# Mutating a minibinder against a PRD domain-containing protein

The target is a PRD domain-containing protein from Oscillospiraceae.

Target sequence: MDIMDRINLMKECSLVDDAAYADLVSIVKVFREDFRFDLTEENGGVMITHIGAAIKRLKAGEKVNPLDREVLSQAAEESVYPTAQKILDRIREKIARRLPSAEEEFLLVHICNTLETNPNGSN

Starting binder: MSARETIRAVTKKNVEEDFQVVLEQVAKGKMTFERAKLFIDLWHNSGFLTDKEYEEALAIALRVYEKAQQ

Predicted structure:
């Protein structure tokens, strides 16, 4: 199953609405078109489901606690972190939803994990 | 707590909440067991379910599916 099949499945299950579906599709395009990174079920499935959950929290008015500054500082030491920030910045430009800063922090760590999970694809 | 441990904890809560949505769709006859299993497989393959939790989630989803077929 590919990443688009995952996104379609989330829509079928009503985990995401039409607007969230469009945002997830835009994120796949950001990775592929702007960063030449193919999202897959393996490297991107968890990140995609997390973004769906974050949008659901936003719609429900639910909040997450920000990551600790020390935790963010440790993440910032990863070699992929500058690229992950660039990807997050482009995602912010391309999606309709405005994620709270705490959700963007979590997404940033997920992007780092995605970039690290597929070493063959990132070469 | 590390960034990875914090993210795993939030992801685990997401998994639990999403599982309830999946079960609701199966109970309503809007999702088959095979489609529900695709979520459970992702969560297990990604390290968010132990082998025991995986078996339990499959058993629950199958039971809900079989009940919805009655």
């Amino acid at each position: 199953m590919d990443i688009m099949d995952r996104i379609n499945l989330m829509k079928e299950c009503s985990l995401v609405d039409d607007a969230a579906y469009a945002d997830l599709v835009s994120i796949v395009k950001v990775f592929r078109e702007d960063f030449r990174f193919d999202l897959t079920e393996e490297n991107g499935g968890v990140m995609i489901t997390h973004i769906g959950a974050a949008i659901k929290r936003l719609k429900a008015g639910e909040k997450v606690n920000p990551l600790d500054r020390e935790v963010l500082s440790q993440a910032a030491e990863e070699s992929v972190y500058p690229t992950a920030q660039k990807i997050l910045d482009r995602i912010r430009e391309k999606i309709a939803r405005r994620l709270p800063s705490a959700e963007e922090e979590f997404l940033l760590v997920h992007i780092c994990n995605t970039l690290e999970t597929n070493p063959n694809g990132s070469n | 707590m590390s960034a990875r441990e914090t993210i795993r904890a939030v992801t685990k809560k997401n998994v639990e909440e999403d599982f309830q949505v999946v079960l609701e769709q199966v109970a309503k006859g809007k999702m088959t067991f095979e489609r529900a299993k695709l979520f459970i497989d992702l969560w297990h393959n990604s390290g968010f379910l132990t082998d025991k939790e995986y078996e339990e989630a499959l058993a629950i989803a199958l039971r809900v599916y079989e009940k919805a077929q009655q």

All structures here are computer models, and every effect on binding is predicted by scoring them, not measured.

## A3V

What happens when A3, in the binder's first helix, becomes valine?

The candidate scores far below the reference, which for now is the starting design. Alanine touches the target's V71, and the larger valine also reaches Q74 and A75. Elsewhere, though, contacts rearrange, and binder R4 loses its salt bridge to target E116. The added bulk may nudge the helix out of place.

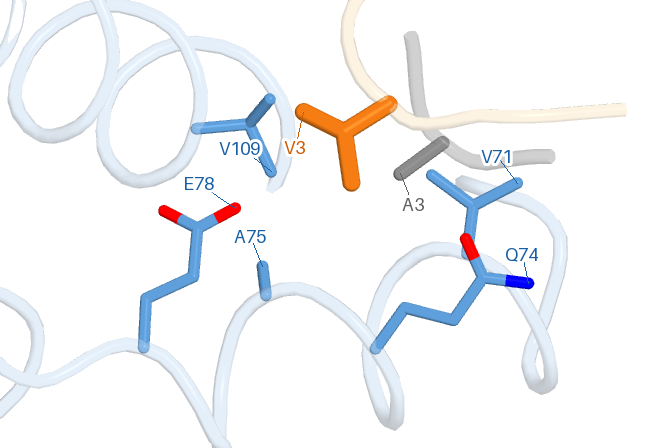
A3V beside target V71, Q74 and A75, with the old side chain gray, the new one orange and target residues blue. Each close-up shows one of several predicted models, with close polar atoms joined by dashes; the text goes by what most predictions agree on, which may be fewer bonds.

## Q25D

Can aspartate replace Q25, farther along the same helix?

It scores far below the reference. Glutamine rests against the target's C13, whereas the mutant cannot be placed on the target with confidence. A shorter, negatively charged side chain may suit this spot poorly.

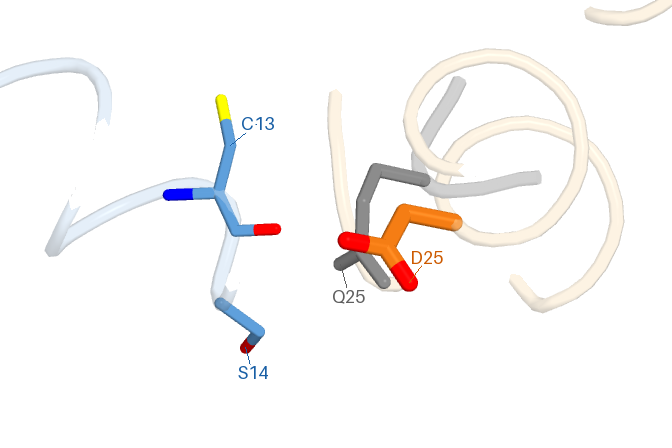
Q25D with target C13 and S14.

## F39L

How does leucine do in place of F39, in the binder's second helix?

The score falls well below the reference. Phenylalanine sits among the target's L9, M10, C13 and L15. Leucine loses M10, and binder V22 and Q25 come away from C13. It is still hydrophobic, but probably fills this patch less fully than the ring.

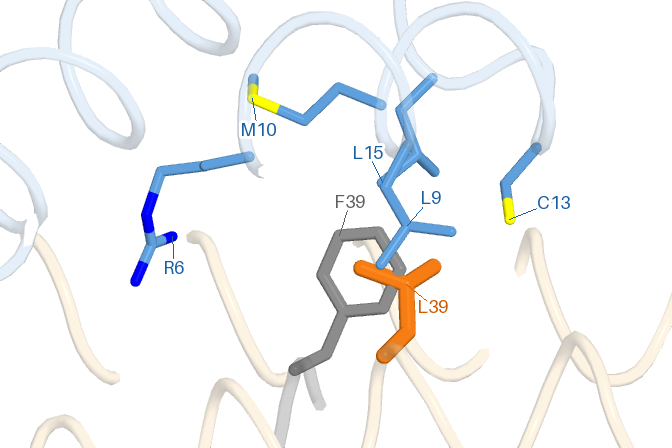
F39L among target L9, M10, C13 and L15.

## F39A

And alanine at that position?

This too scores far below the reference. No reliable bound arrangement emerges, plausibly because a methyl group leaves most of the ring's space against target L9, M10, C13 and L15 empty.

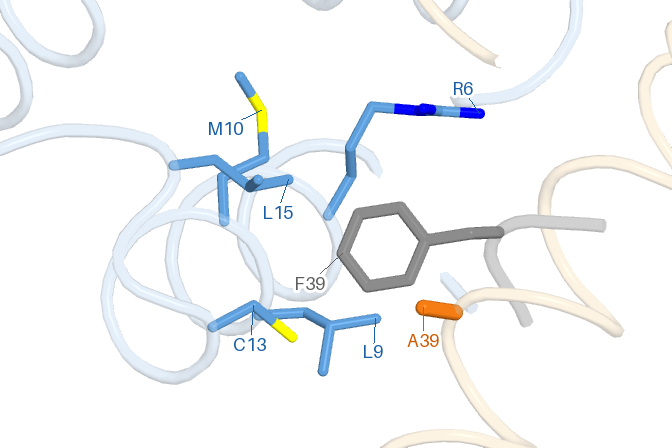
F39A with target L9, M10, C13 and L15.

## I7W+D18M+M31Y

What comes of changing I7 and D18 in the first helix together with M31 in the connecting loop?

The combination lands far below the reference. Originally, I7 lies against target F106, V109 and H110, D18 touches L15 and pairs with K56, and M31 meets C13. The mutant's placement is too uncertain to say what replaces these contacts. The new rings might crowd the interface, but no single mutation can be blamed.

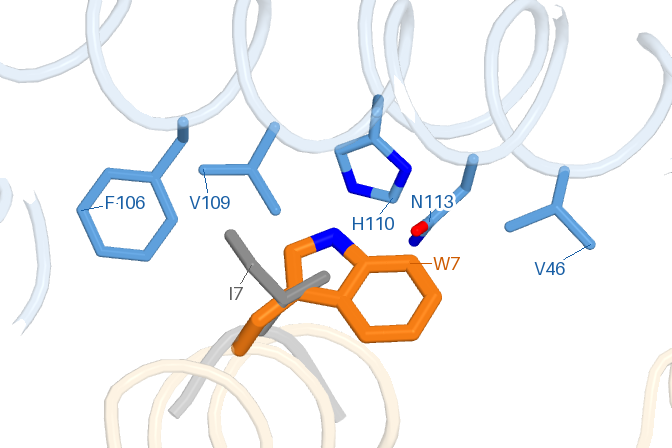
I7W near target F106, V109 and H110, with the variant laid onto the earlier design's pose.

## L38R

How does the second helix respond to arginine at L38?

L38R scores far below the reference. Both side chains touch the target's M1 and L9, and a backbone hydrogen bond with its R6 persists, so the contacts do not explain the drop. A positive charge beside nonpolar residues and another arginine could be costly.

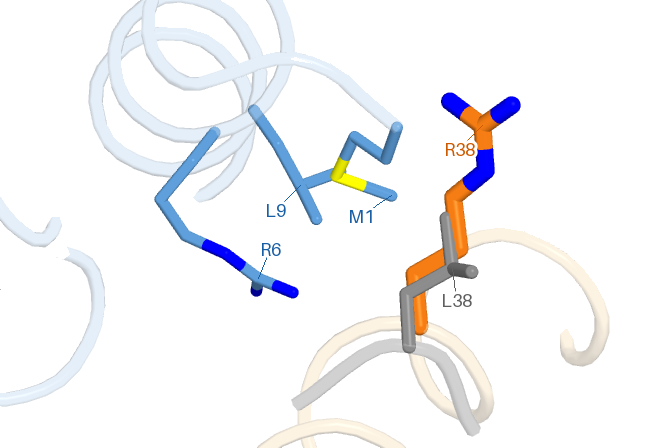
L38R beside target M1, R6 and L9.

## M1I+S2Q+D18M

What if the binder's first two residues change along with D18?

This candidate scores above the reference and takes its place, with all three mutations carried forward. The end of the chain does little directly: M1 grazes target V71 while I1 has no lasting contact, and Q2, like S2, only brushes Q74. At position 18, methionine trades the salt bridge to target K56 for packing against T49 and A53, while keeping L15.

The binder also shifts. Its A3 and R4 gain contacts with target E78 and its T6 hydrogen-bonds to Q74, while its I7 leaves F106 and H110. The gain cannot be assigned to any one mutation.

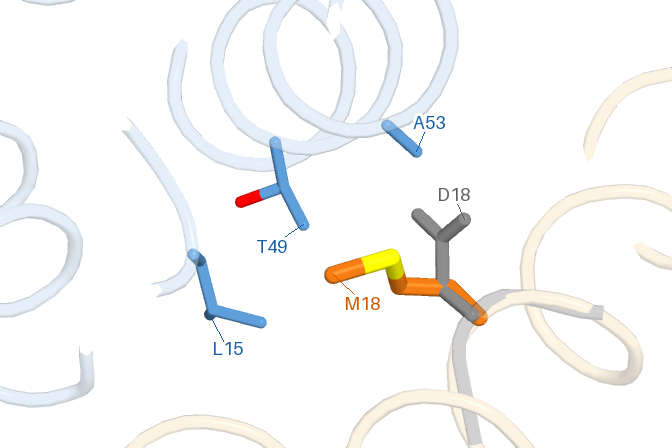
D18M near target L15, T49 and A53, with the old binder laid onto the new pose.

## F39Q

How does glutamine fare at F39 in the shifted binder?

Its score is far below the new reference. The ring now lies against target L9, M10, L15 and T49, and without it the complex cannot be modelled confidently. A polar amide is probably a poor match for this largely nonpolar surface.

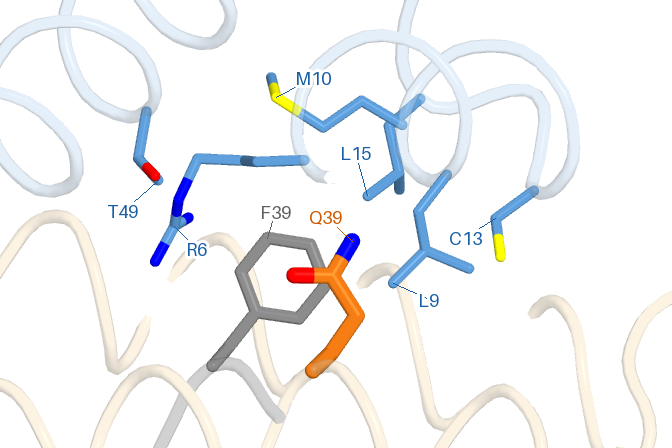
F39Q with target L9, M10, L15 and T49.

## F39Y

What about tyrosine, which keeps the ring?

F39Y also comes in far below the reference, again with no dependable pose. Only a hydroxyl is added, which suggests that the space by target L9, M10, L15 and T49 is sensitive to extra length or polarity.

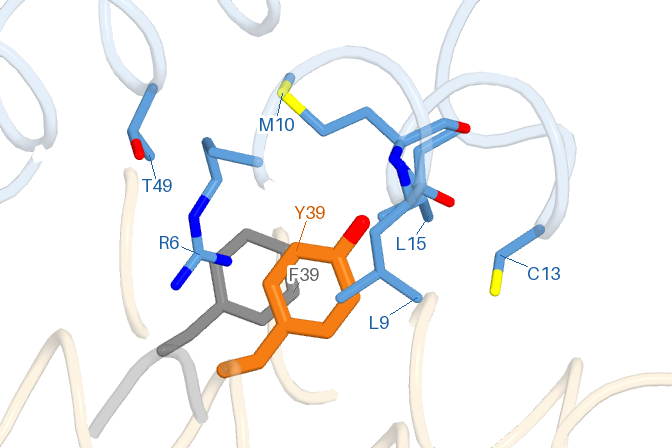
F39Y with target L9, M10, L15 and T49.

## V10G

What follows from removing the side chain of V10 in the first helix?

The candidate scores below the reference. Valine nestles against target L67, F106 and V109, whereas glycine hardly reaches F106. Binder N14 also switches its hydrogen bond from target H110 to H50. Lost hydrophobic packing is a likely cause, and glycine tends to loosen helices as well.

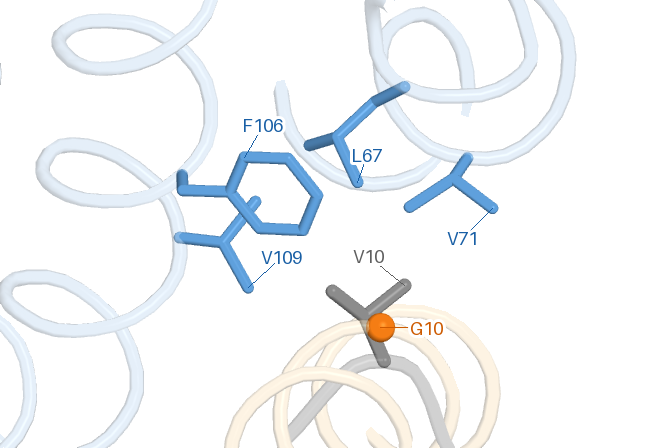
V10G near target L67, F106 and V109.

## L38I

Does it matter if L38 becomes its isomer, isoleucine?

It does: the score drops far below the reference. Isoleucine still touches target M1 and L9, but the backbone hydrogen bond with R6 disappears, and binder M18 leaves target L15. Arginine kept that bond and also did badly, so leucine's particular shape may be what this position needs.

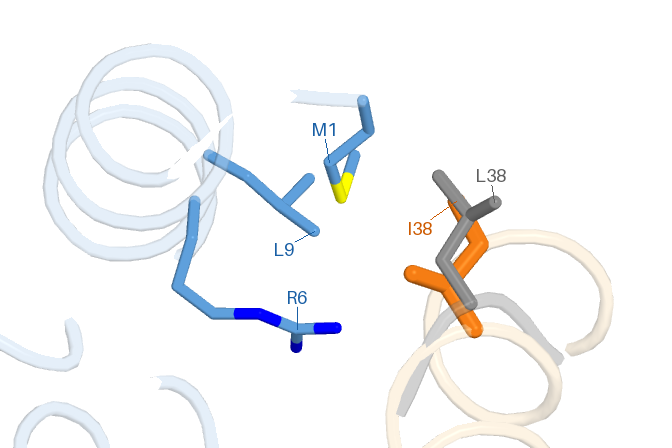
L38I beside target M1, R6 and L9.

## F48D

What does aspartate do at F48, in the loop after the second helix?

It puts the candidate far below the reference. Phenylalanine covers the target's V46, and the mutant finds no convincing position on the target. A carboxylate presumably cannot replace that hydrophobic contact.

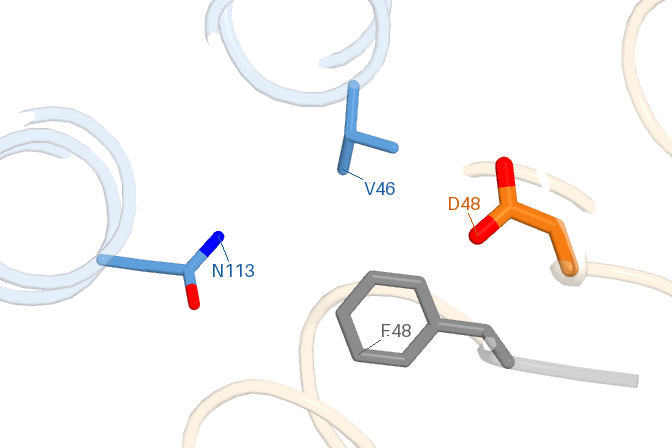
F48D with target V46 and N113.

## V10I

How does a slightly larger side chain at V10 compare?

Isoleucine scores about level with the reference, so valine stays. It keeps target L67, F106 and V109 and adds V71, while the salt bridge from binder R4 to target E116 is lost. Taken with the glycine result, this suggests that the site needs hydrophobic filling but gains little from more.

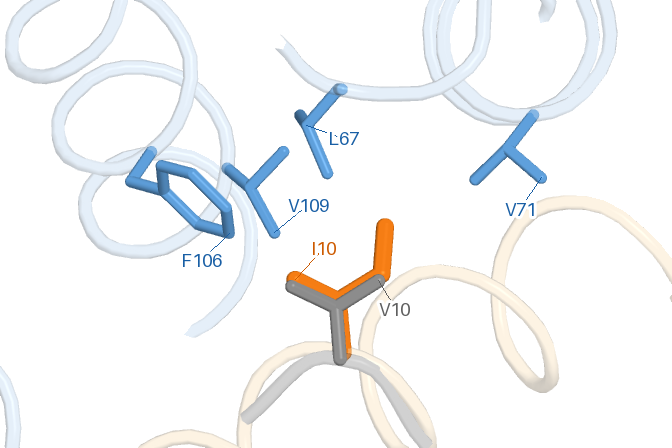
V10I among target L67, V71, F106 and V109.

## R35Q

What is the effect of turning R35, in the second helix, into glutamine?

R35Q scores above the reference and is carried forward. Arginine touches target L9, E12 and C13 and forms a salt bridge with E12. Glutamine keeps just L9 and C13. The contacts give no clear reason for the gain, though an exposed salt bridge can be worth little, and a shorter, neutral side chain may settle more easily here.

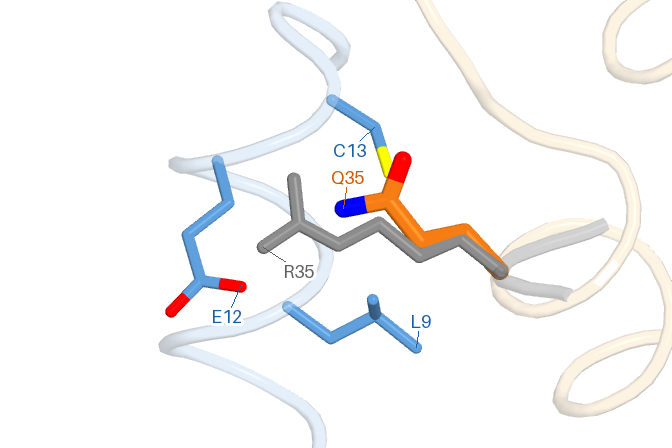
R35Q beside target L9, E12 and C13.

## Q2I

Does isoleucine at the binder's Q2 make a difference?

The score is essentially unchanged, and glutamine is retained. Q2 only skims the target's Q74, and isoleucine makes no consistent contact, as one might expect at the fringe of the interface.

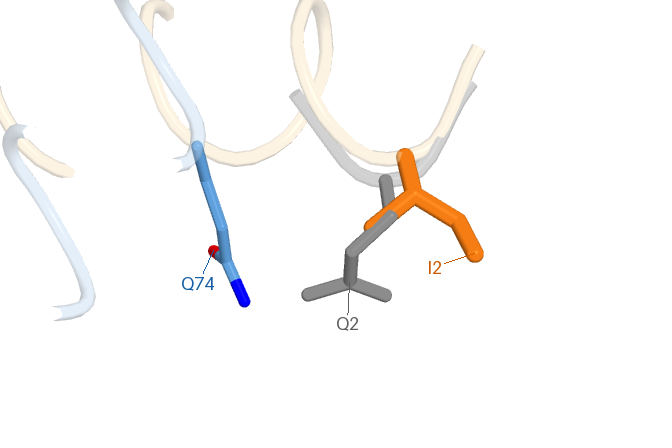
Q2I near target Q74.

## V15F+K30D+F39D

How do mutations in the first helix, the connecting loop and the second helix work out together?

They score far below the reference. Binder V15 scarcely meets target V46, and F15 has no stable partner. K30 rests on target S14, whereas D30 only grazes that region. D39 gains a salt bridge to target R6 but gives up the ring's packing on L9, M10, L15 and T49. That loss would fit the other F39 results, although this candidate does not isolate it.

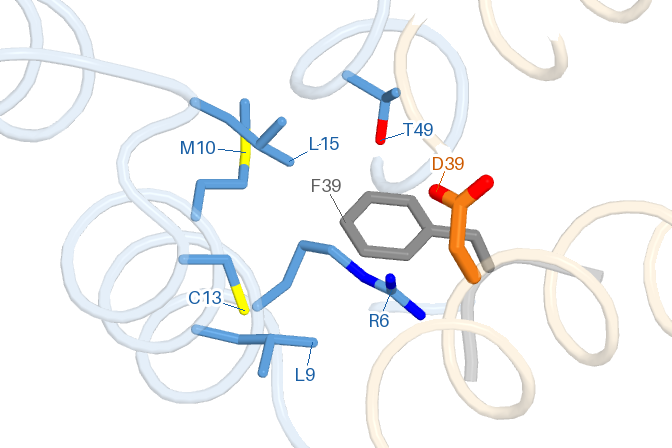
F39D with target R6, L9, M10, L15 and T49.

## R4Q

What happens when R4, early in the first helix, loses its charge?

Glutamine scores roughly the same as the reference and is not adopted. Both residues make a backbone hydrogen bond with target E78, and glutamine also lies against E116. The positive charge appears dispensable in this pose, despite the acidic neighbors.

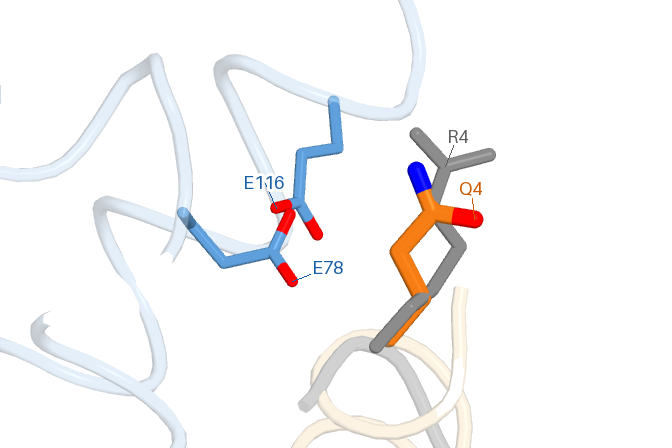
R4Q beside target E78 and E116.

## M18D

What if position 18 returns to its original aspartate?

The candidate scores above the reference, and the mutation is kept. Methionine lies against target L15, T49 and A53. Aspartate retains A53, packs against and hydrogen-bonds to H50, and forms a salt bridge with R57, where in the starting design it paired with K56. Binder V21 now meets target L15 and A53, and binder E17 gains a backbone hydrogen bond with R57.

In this setting, a carboxylate seems to suit the histidine and arginine nearby. The result also cautions against crediting methionine for the earlier gain from M1I+S2Q+D18M.

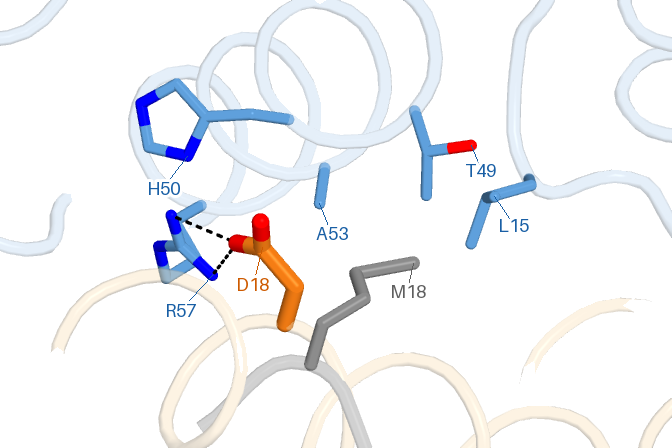
M18D among target L15, T49, H50, A53 and R57.

## The final design

That last candidate is the best overall. It differs from the start by M1I+S2Q+R35Q, scores far above it, and has a confidently predicted interface.

Final sequence: IQARETIRAVTKKNVEEDFQVVLEQVAKGKMTFEQAKLFIDLWHNSGFLTDKEYEEALAIALRVYEKAQQ

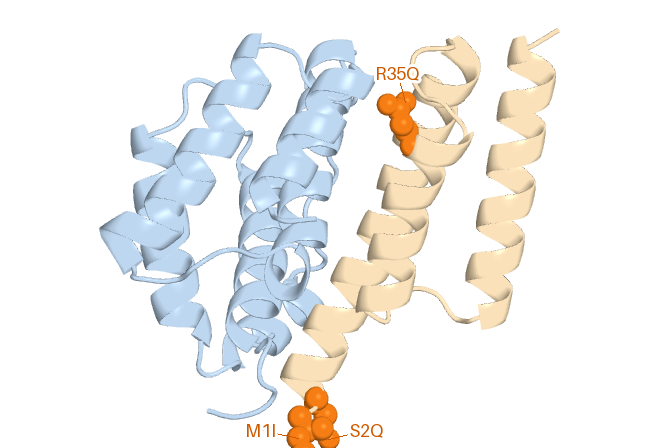
The final complex, with the target pale blue, the binder pale orange and side chains that differ from the start as orange spheres.

## What does this target want from a binder?

The predictions favor closely fitting hydrophobic side chains on and just after the binder's second helix: F39 against target L9, M10, L15 and T49, L38 against M1 and L9, and F48 over V46. Every replacement tried at these positions scores far lower, even the conservative F39Y and L38I. At nearby position 35, neutral glutamine is preferred to arginine.

Along the first helix, the models favor a small residue at position 3 and valine or isoleucine at position 10, facing target L67, F106 and V109. Binder I7 also packs extensively, though it is never mutated alone. Farther along, polar side chains do well: D18 meets target H50 and R57 in the final pose, and Q25 hydrogen-bonds to the backbone of target C13 and S14. Positions 2 and 4 tolerate the alternatives tried.

The predictions argue against shrinking the hydrophobic anchors or making them polar, adding bulk at position 3, and placing aspartate at 25. They also discourage judging a mutation by its new contacts alone, since A3V touches more of the target and scores far lower, while R35Q gives up a salt bridge and scores higher.